# Editing a minibinder against a DUF771 domain-containing protein

How does a helix get a grip on loops? A loop-rich surface leaves backbone amides and carbonyls exposed to water, and a binder that covers them must replace the lost hydrogen bonds while finding enough nonpolar surface to pack against. That is the problem a 78-residue minibinder faces on this DUF771 domain-containing protein from Lactobacillaceae.

The target sequence, possibly one domain of the protein: MSVLLEILKSATPAERQEAAKMLKPYLTVEEKPQKPLRFLSTKEFKARLPRQKNEAWIRDVLLEREPILKQWVYGLHGGKGVKVRFDPAAVDWVLEHRHEIDWRG

The starting binder: SAKEPIRRKAEALRDAADGDNRARNEASNAIFDALEDEDAGFPASMRAELLSIASRINKGKESKKDLADELLDILKKY

Modelled complex:
Amino acid sequence: MSVLLEILKSATPAERQEAAKMLKPYLTVEEKPQKPLRFLSTKEFKARLPRQKNEAWIRDVLLEREPILKQWVYGLHGGKGVKVRFDPAAVDWVLEHRHEIDWRG
Amino acid sequence: SAKEPIRRKAEALRDAADGDNRARNEASNAIFDALEDEDAGFPASMRAELLSIASRINKGKESKKDLADELLDILKKY
């Protein structure tokens, strides 16, 4: 017992950090995988809107009127073969702010 | 592994000419395909890094080589 304590007492900060690194696999619970993200296509996003709007209106009008939504949109203006993907949080934001959105056009 | 499709597109992106939008779009698309894969098993911190770099690749404002190297580093880290 006391030999281990004497070693730790005499260790430099760097030596203590290295010892902690060597022990980490035995003391740390490995980060568990999370479930995959579920992105919505533009068609699926459209189906969840509180107003009937076509896909072009969503991409060209909605996202320009409410640019905060772009933080949840991926592949917008991507080339051939790149899917447009919506984080479901975009739906939540639209529903929460539906009375503030300009739905004309 | 679930990382292999991403790694192939990252290497293609690293080797691509600066104006090659196809390589950029294919790399980001491979990342999003993997993030949607139920069998991938990526840790939460890895998923956050992949999502962040996929967004940066899509924006096209940073060097393709730098982003490709960073993406490969993420794959090695996990």
């Amino acid at each position: 017992m006391s030999v281990l304590l004497e070693i730790l007492k005499s260790a430099t900060p760097a030596e203590r950090q290295e010892a902690a690194k060597m022990l980490k696999p035995y003391l740390t619970v490995e980060e568990k995988p999370q479930k995959p993200l579920r992105f919505l296509s533009t068609k699926e996003f459209k189906a969840r809107l509180p107003r009937q709007k076509n896909e072009a209106w969503i991409r060209d009008v909605l996202l320009e009127r409410e640019p905060i939504l772009k933080q949840w949109v991926y592949g917008l203006h991507g080339g051939k073969g790149v899917k447009v993907r919506f984080d479901p949080a975009a739906v939540d934001w639209v529903l929460e702010h539906r009375h503030e959105i300009d739905w004309r056009g | 592994s679930a990382k292999e499709p991403i790694r192939r597109k990252a290497e293609a992106l690293r080797d691509a000419a600066d104006g090659d939008n196809r390589a950029r779009n294919e790399a980001s698309n491979a990342i999003f395909d993997a993030l949607e894969d139920e069998d991938a098993g990526f840790p939460a911190s890895m998923r956050a890094e992949l999502l962040s770099i996929a967004s940066r690749i899509n924006k096209g404002k940073e060097s393709k080589k730098d982003l490709a190297d960073e993406l490969l580093d993420i794959l090695k880290k996990y």

Every structure and binding change here comes from computation, with nothing measured in the lab. Each round edits the best design so far, the incumbent, and is compared with it. The starting design has no reliably predicted binding pose.

## Round 1: glutamate 36 to isoleucine

This edit puts a branched hydrocarbon in place of an acid on the binder's second helix. Without a dependable pose, Glu36 has no assignable partners. After the edit, the binder is predicted to lose affinity relative to the incumbent. The pose stays uncertain, so contacts cannot explain the drop.

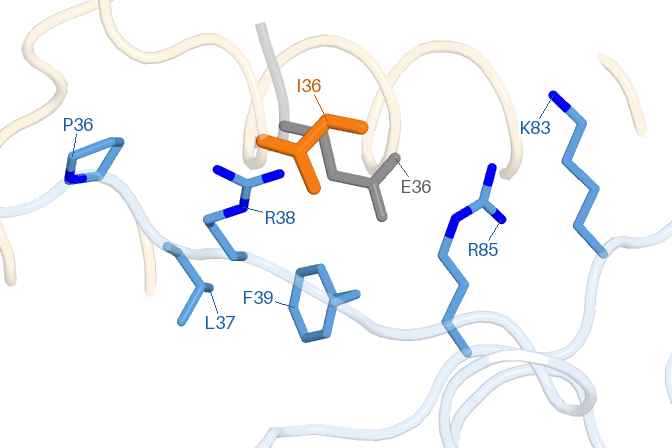
Glutamate 36 to isoleucine near target Leu37, Phe39 and Arg85, with the old side chain gray, the new one orange and target residues blue. Throughout, dashed lines are the polar contacts of just the one model drawn; the text goes by what most predictions agree on, which may be fewer bonds.

## Round 2: glutamate 36 to tryptophan

The same acid, its partners still unknown, becomes a large aromatic. This is likely a poorer binder than the incumbent. Again no trustworthy pose emerges, which suggests that nonpolar surface at this position is not enough to anchor the design.

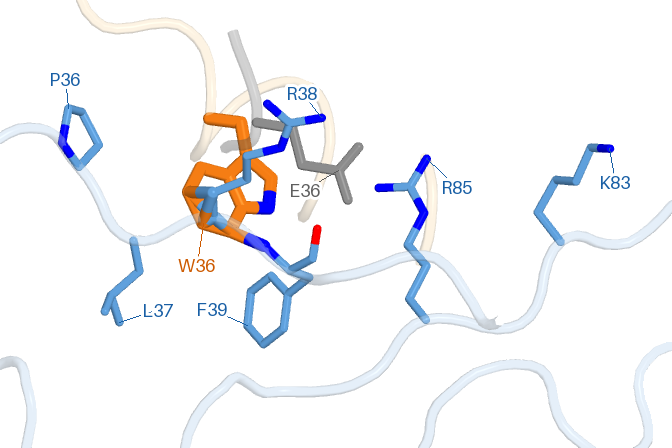
Glutamate 36 to tryptophan, with target Leu37, Phe39 and Arg85.

## Round 3: phenylalanine 32 to glutamine

One helical turn earlier, binder Phe32, also without assignable contacts, becomes a polar amide. The prediction is an affinity-reducing change. Giving up a hydrophobic side chain may be the cost, but the variant has no settled pose to check that against.

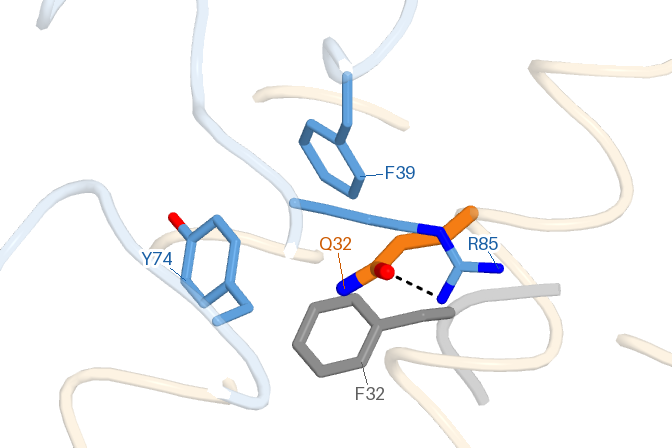
Phenylalanine 32 to glutamine, with target Phe39, Tyr74 and Arg85.

## Round 4: arginine 47 to glutamine

Arg47, on the binder's third helix and without known partners, gives way to a shorter, neutral residue. The binder is predicted to gain a great deal of affinity, and this variant becomes the incumbent.

There is now a credible pose, with Gln47 hydrogen bonding to the backbone of target Lys35 and packing against target Leu37. An amide suits an exposed backbone, and removing a positive charge beside a lysine-rich stretch probably helps too.

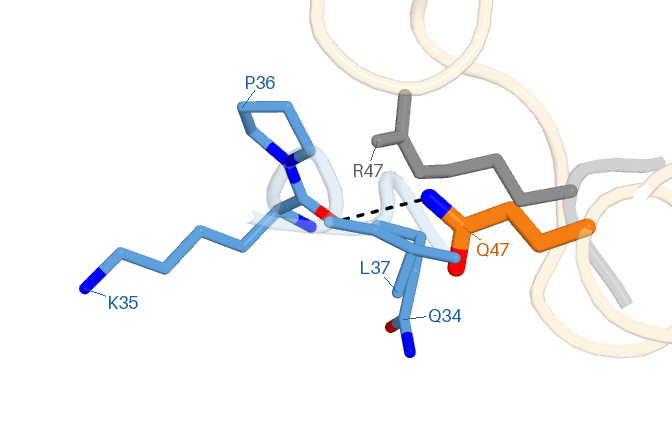
Arginine 47 to glutamine, with target Gln34, Lys35, Pro36 and Leu37.

## Round 5: phenylalanine 32 to lysine

In the incumbent, binder Phe32 rests against target Phe39, Tyr74 and Arg85. With lysine there, it is likely a far poorer binder. The pose becomes unreliable, plausibly because the edit removes hydrophobic packing and brings a positive charge up to Arg85.

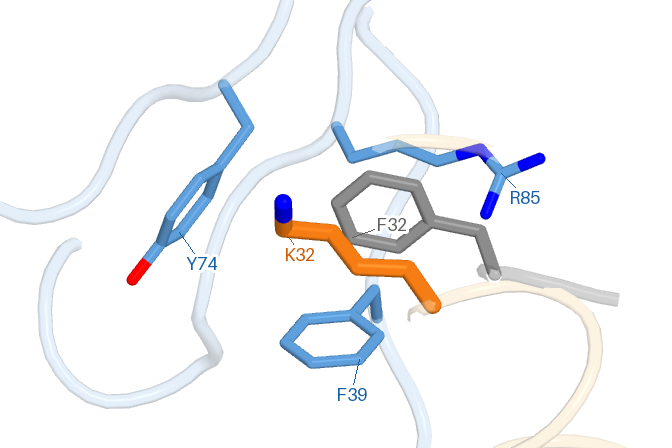
Phenylalanine 32 to lysine, with target Phe39, Tyr74 and Arg85.

## Round 6: leucine 35 to isoleucine

Binder Leu35 packs against target Leu37, and the two share a backbone-to-backbone hydrogen bond. Swapping in its isomer is predicted to reduce affinity sharply, and no dependable pose remains. Isoleucine branches right next to the main chain, which may disturb the helix or crowd the close approach that this hydrogen bond needs.

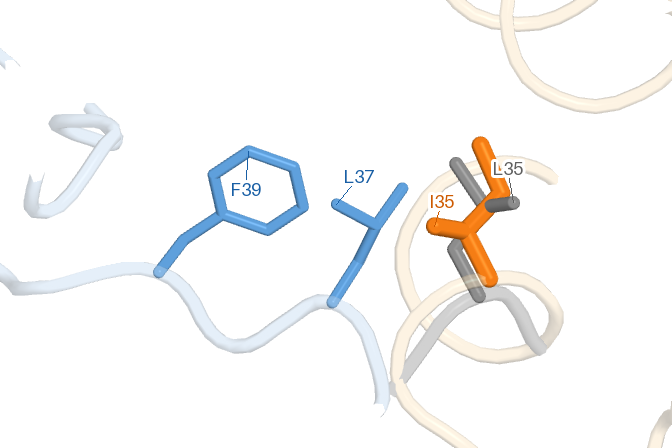
Leucine 35 to isoleucine, with target Leu37 and Phe39.

## Round 7: alanine 40 to valine

Ala40 lies in the loop between the binder's second and third helices and makes no consistent contact with the target. After the edit to valine, the binder is expected to lose affinity.

Val40 only grazes target Gln34. Elsewhere, binder Glu36 gains packing and a salt bridge with target Arg85, and binder Phe42 gains a backbone hydrogen bond with Gln34, while binder Asn58 stops packing against target Gly75. These mixed changes do not account for the loss.

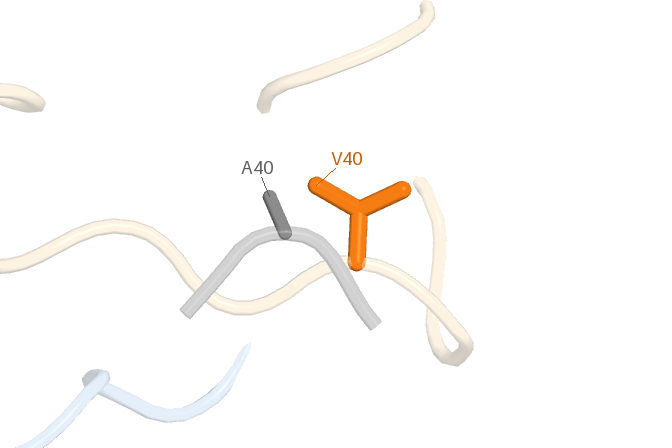
Alanine 40 to valine, with no target residue close enough to be drawn.

## Round 8: leucine 51 to isoleucine

Leu51, on the binder's third helix, touches target Phe39 and Tyr74. Isoleucine here likely makes a poorer binder than the incumbent.

Ile51 keeps Tyr74 but trades Phe39 for target Leu37. Binder Asp33 and Glu36 gain salt bridges with target Lys83 and Arg85, respectively, and binder Asn58 loses its packing against Gly75. My reading is that the earlier branch point fits Phe39 poorly and the added ion pairs do not compensate.

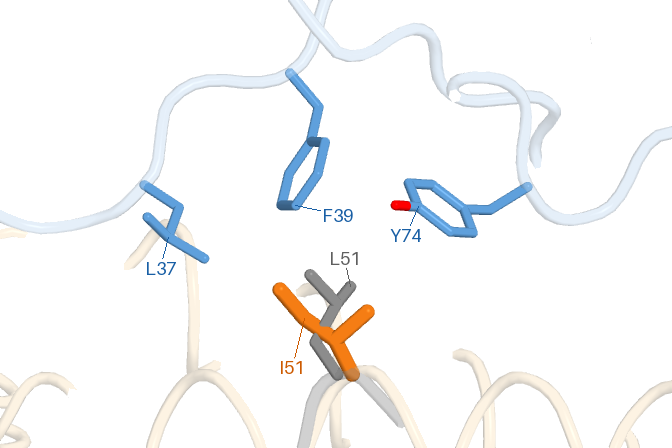
Leucine 51 to isoleucine, with target Leu37, Phe39 and Tyr74.

## Round 9: asparagine 29 to serine, glutamate 36 to leucine

Both positions are on the binder's second helix, where Asn29 hydrogen bonds to the backbone of target Gly81 and Glu36 packs against target Phe39. Together the edits are predicted to be strongly affinity-reducing, and the pose is no longer credible. Serine may be too short for that hydrogen bond, and leucine removes an acid near basic target residues, but the two effects cannot be separated.

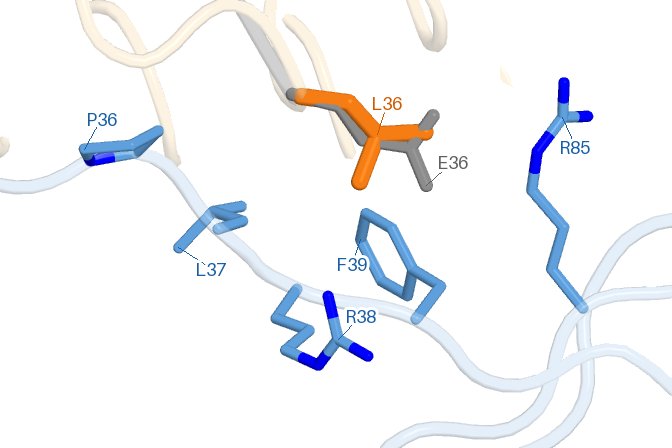
Glutamate 36 to leucine, with the variant laid onto the earlier design's pose near target Leu37, Phe39 and Arg85.

## Round 10: phenylalanine 32 to leucine

The binder's ring against target Phe39, Tyr74 and Arg85 becomes a smaller aliphatic group. After this edit, the binder is predicted to gain affinity, and it takes over as incumbent.

Leu32 keeps all three partners. Binder Asn25 now packs against target Gly78, while binder Asn29 packs against target Val82 and hydrogen bonds through its backbone to Arg85. Three contacts go: the hydrogen bond from Asn25 to the target Lys80 backbone, and the packing of binder Leu51 against Tyr74 and of binder Asn58 against Gly75. Leucine perhaps lets the helix settle better while preserving the hydrophobic character that glutamine and lysine lack.

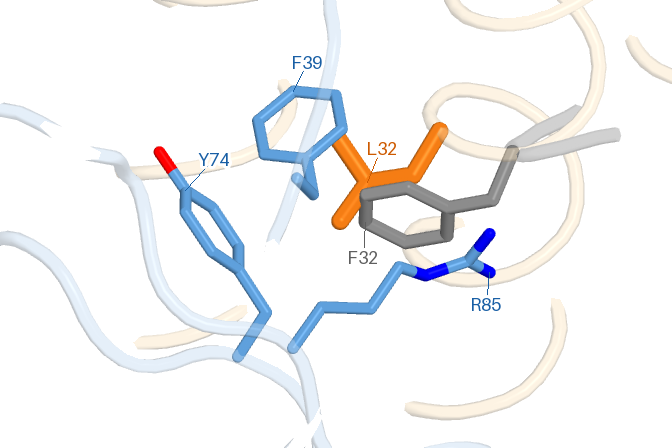
Phenylalanine 32 to leucine, with target Phe39, Tyr74 and Arg85.

## Round 11: asparagine 25 to leucine

Asn25, early in the binder's second helix, lies against target Gly78 and Val82. Leucine here likely gives a much poorer binder, and the complex loses its defined pose. A glycine-rich loop presents mostly backbone, so a compact polar amide probably suits it better than a bulkier hydrocarbon.

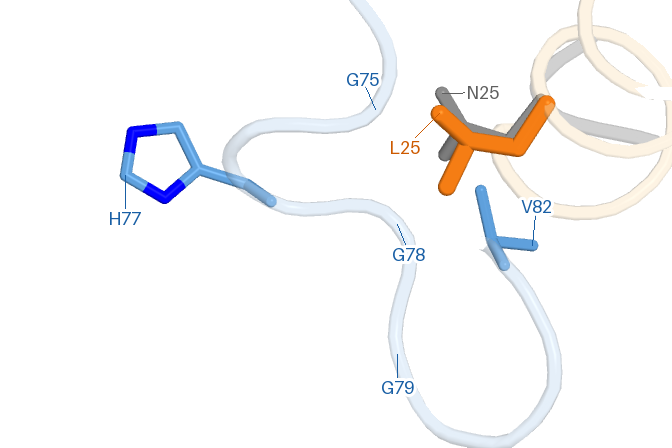
Asparagine 25 to leucine, with the variant laid onto the earlier design's pose near target Gly75, His77, Gly78, Gly79 and Val82.

## Round 12: leucine 51 to aspartate

Binder Leu51, now packing against target Phe39 alone, becomes a short acid. The computed effect is a large reduction in affinity.

Asp51 hardly reaches Phe39. Binder Asn25 also loses target Val82, Asn29 loses its backbone hydrogen bond to target Arg85, and binder Leu35 loses its backbone bond with target Leu37. A carboxylate is a poor partner for a nonpolar ring, and losing this support seems to loosen the neighboring helix's hold too.

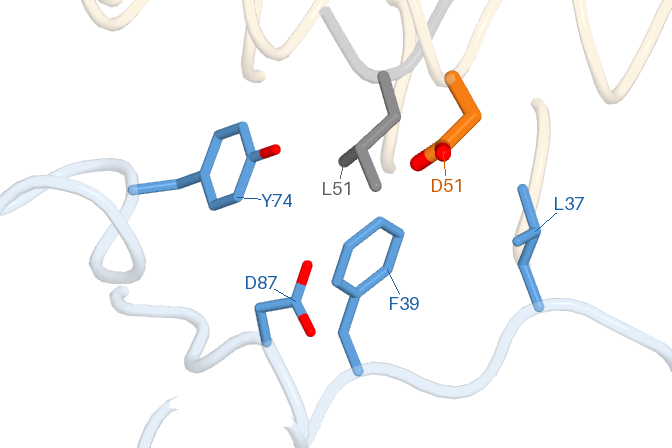
Leucine 51 to aspartate, with target Leu37, Phe39, Tyr74 and Asp87.

## Round 13: glutamate 36 to aspartate

In this incumbent, binder Glu36 packs against target Phe39, hydrogen bonds to its backbone and forms a salt bridge with target Arg85. Shortened by one methylene, it is predicted to cost the binder much of its affinity, and the pose turns uncertain. Since the charge is unchanged, reach probably matters, though aspartate's weaker preference for helices could contribute.

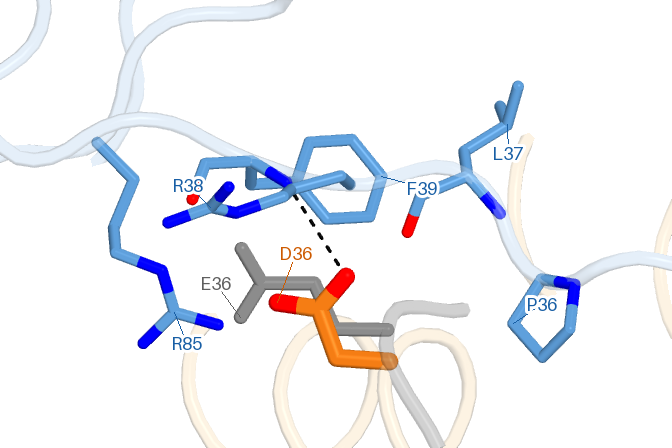
Glutamate 36 to aspartate, with target Leu37, Phe39 and Arg85.

## Round 14: proline 43 to valine, glutamine 47 to serine

Pro43, in the binder's loop, just brushes target Gln34, while Gln47 hydrogen bonds to the target Lys35 backbone and packs against Leu37. The pair likely makes a far poorer binder, with no reliable pose. Serine may well be too short to do glutamine's job, but valine could also alter the loop, and neither edit is tested alone.

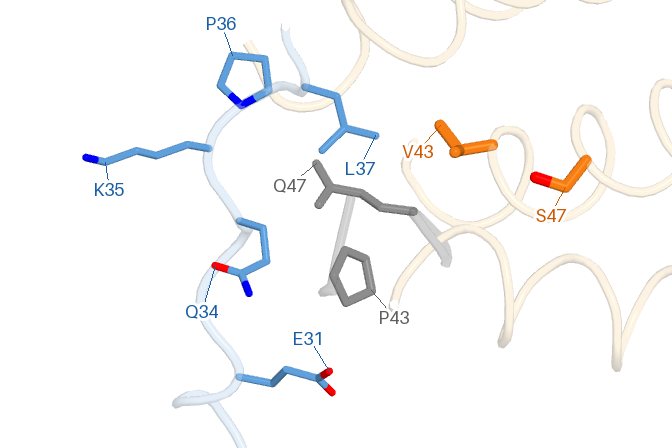
Proline 43 to valine and glutamine 47 to serine, with the variant laid onto the earlier design's pose near target Glu31, Gln34, Lys35 and Leu37.

## Round 15: leucine 35 to isoleucine, glutamate 36 to valine

Binder Leu35 has its backbone bond with target Leu37 and packs against both Leu37 and Phe39. Its neighbor Glu36 engages Phe39 and Arg85. The double edit is predicted to be strongly affinity-reducing.

Ile35 retains only its packing against Leu37. Val36 touches Leu37 and Phe39 but makes neither of glutamate's polar bonds, and binder Gln47 loses its hydrogen bond to the Lys35 backbone. Nonpolar contact apparently cannot replace these bonds, although the loss cannot be apportioned between the edits.

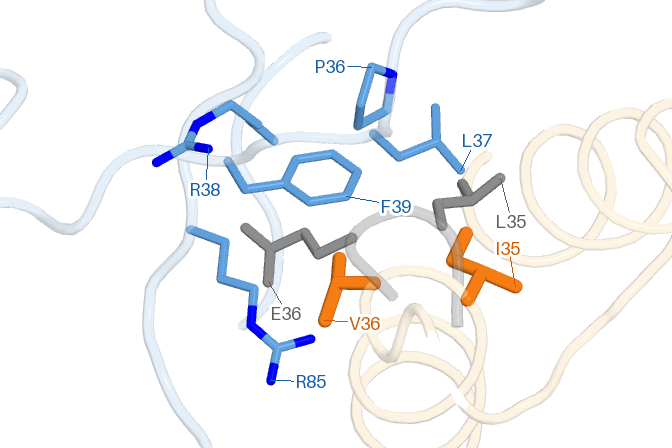
Leucine 35 to isoleucine and glutamate 36 to valine, with target Leu37, Phe39 and Arg85.

## Round 16: serine 28 to valine, proline 43 to threonine

Ser28, on the binder's second helix, has no lasting target contact, and Pro43 only skims target Gln34. After both edits, the binder is predicted to gain affinity, making it the incumbent.

Val28 packs against target Tyr74, Thr43 packs against target Glu31, and binder Ser45 gains a hydrogen bond to Glu31. Valine plausibly extends the hydrophobic patch, while replacing proline may let the loop meet more of the target. Either edit, or both, could carry the gain.

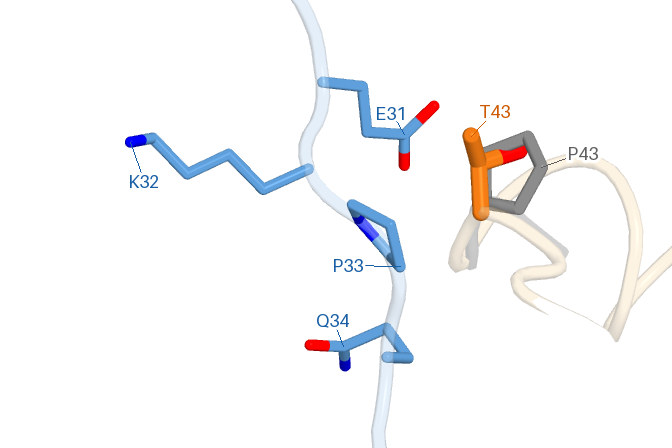
Proline 43 to threonine, with target Glu31, Lys32, Pro33 and Gln34.

## Round 17: leucine 51 to methionine

Binder Leu51, still against target Phe39, becomes a longer, unbranched hydrophobe. The result is likely on par with the incumbent, which stays.

Met51 keeps Phe39 and adds target Leu37 and Tyr74, and binder Asn29 gains a hydrogen bond to the target Lys83 backbone. The extra contacts bring no clear benefit. Holding Phe39, which isoleucine and aspartate fail to do, may be what counts here.

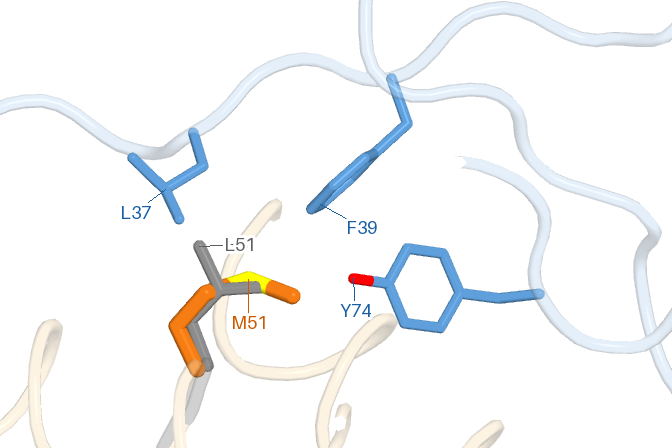
Leucine 51 to methionine, with target Leu37, Phe39 and Tyr74.

## The resulting design

The best design is the one from round 16, with a confidently modelled interface and far better predicted binding than the start. It carries serine 28 to valine, phenylalanine 32 to leucine, proline 43 to threonine and arginine 47 to glutamine.

Its sequence: SAKEPIRRKAEALRDAADGDNRARNEAVNAILDALEDEDAGFTASMQAELLSIASRINKGKESKKDLADELLDILKKY

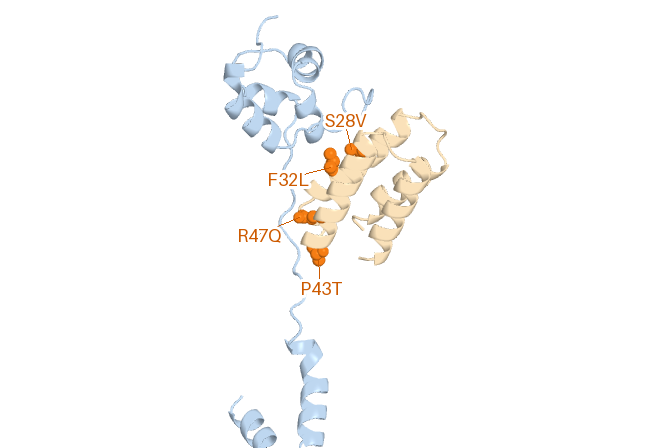
The final complex, with the target pale blue, the binder pale orange and the side chains that differ from the start as orange spheres.

## What this target wants from a binder

The predictions favor a hydrophobic center over target Leu37, Phe39 and Tyr74. In the binder, that means leucine at 32 and 35 and leucine or methionine at 51, with Val28 alongside on Tyr74.

Around that center, they favor polar side chains of the right length. Binder Gln47 reaches the target Lys35 backbone, Glu36 pairs with Arg85, and the compact Asn25 and Asn29 lie against Val82. Binder Thr43 and Ser45 meet target Glu31. Other modelled contacts go untested by edits: binder Asp33 with Lys83 and Arg85, Arg22 with the Lys80 backbone, Phe42 and Ala44 with Gln34, and Asn58 with Tyr74 and the backbone of Val73 and Gly75.

The predictions disfavor arginine at binder position 47, polar or charged residues at 32, aspartate at 51, isoleucine at 35 or 51, leucine at 25, valine at 40, and a shorter or hydrophobic replacement for Glu36. Even swaps that preserve charge or composition can cost predicted affinity here, so check length and branching along with chemistry.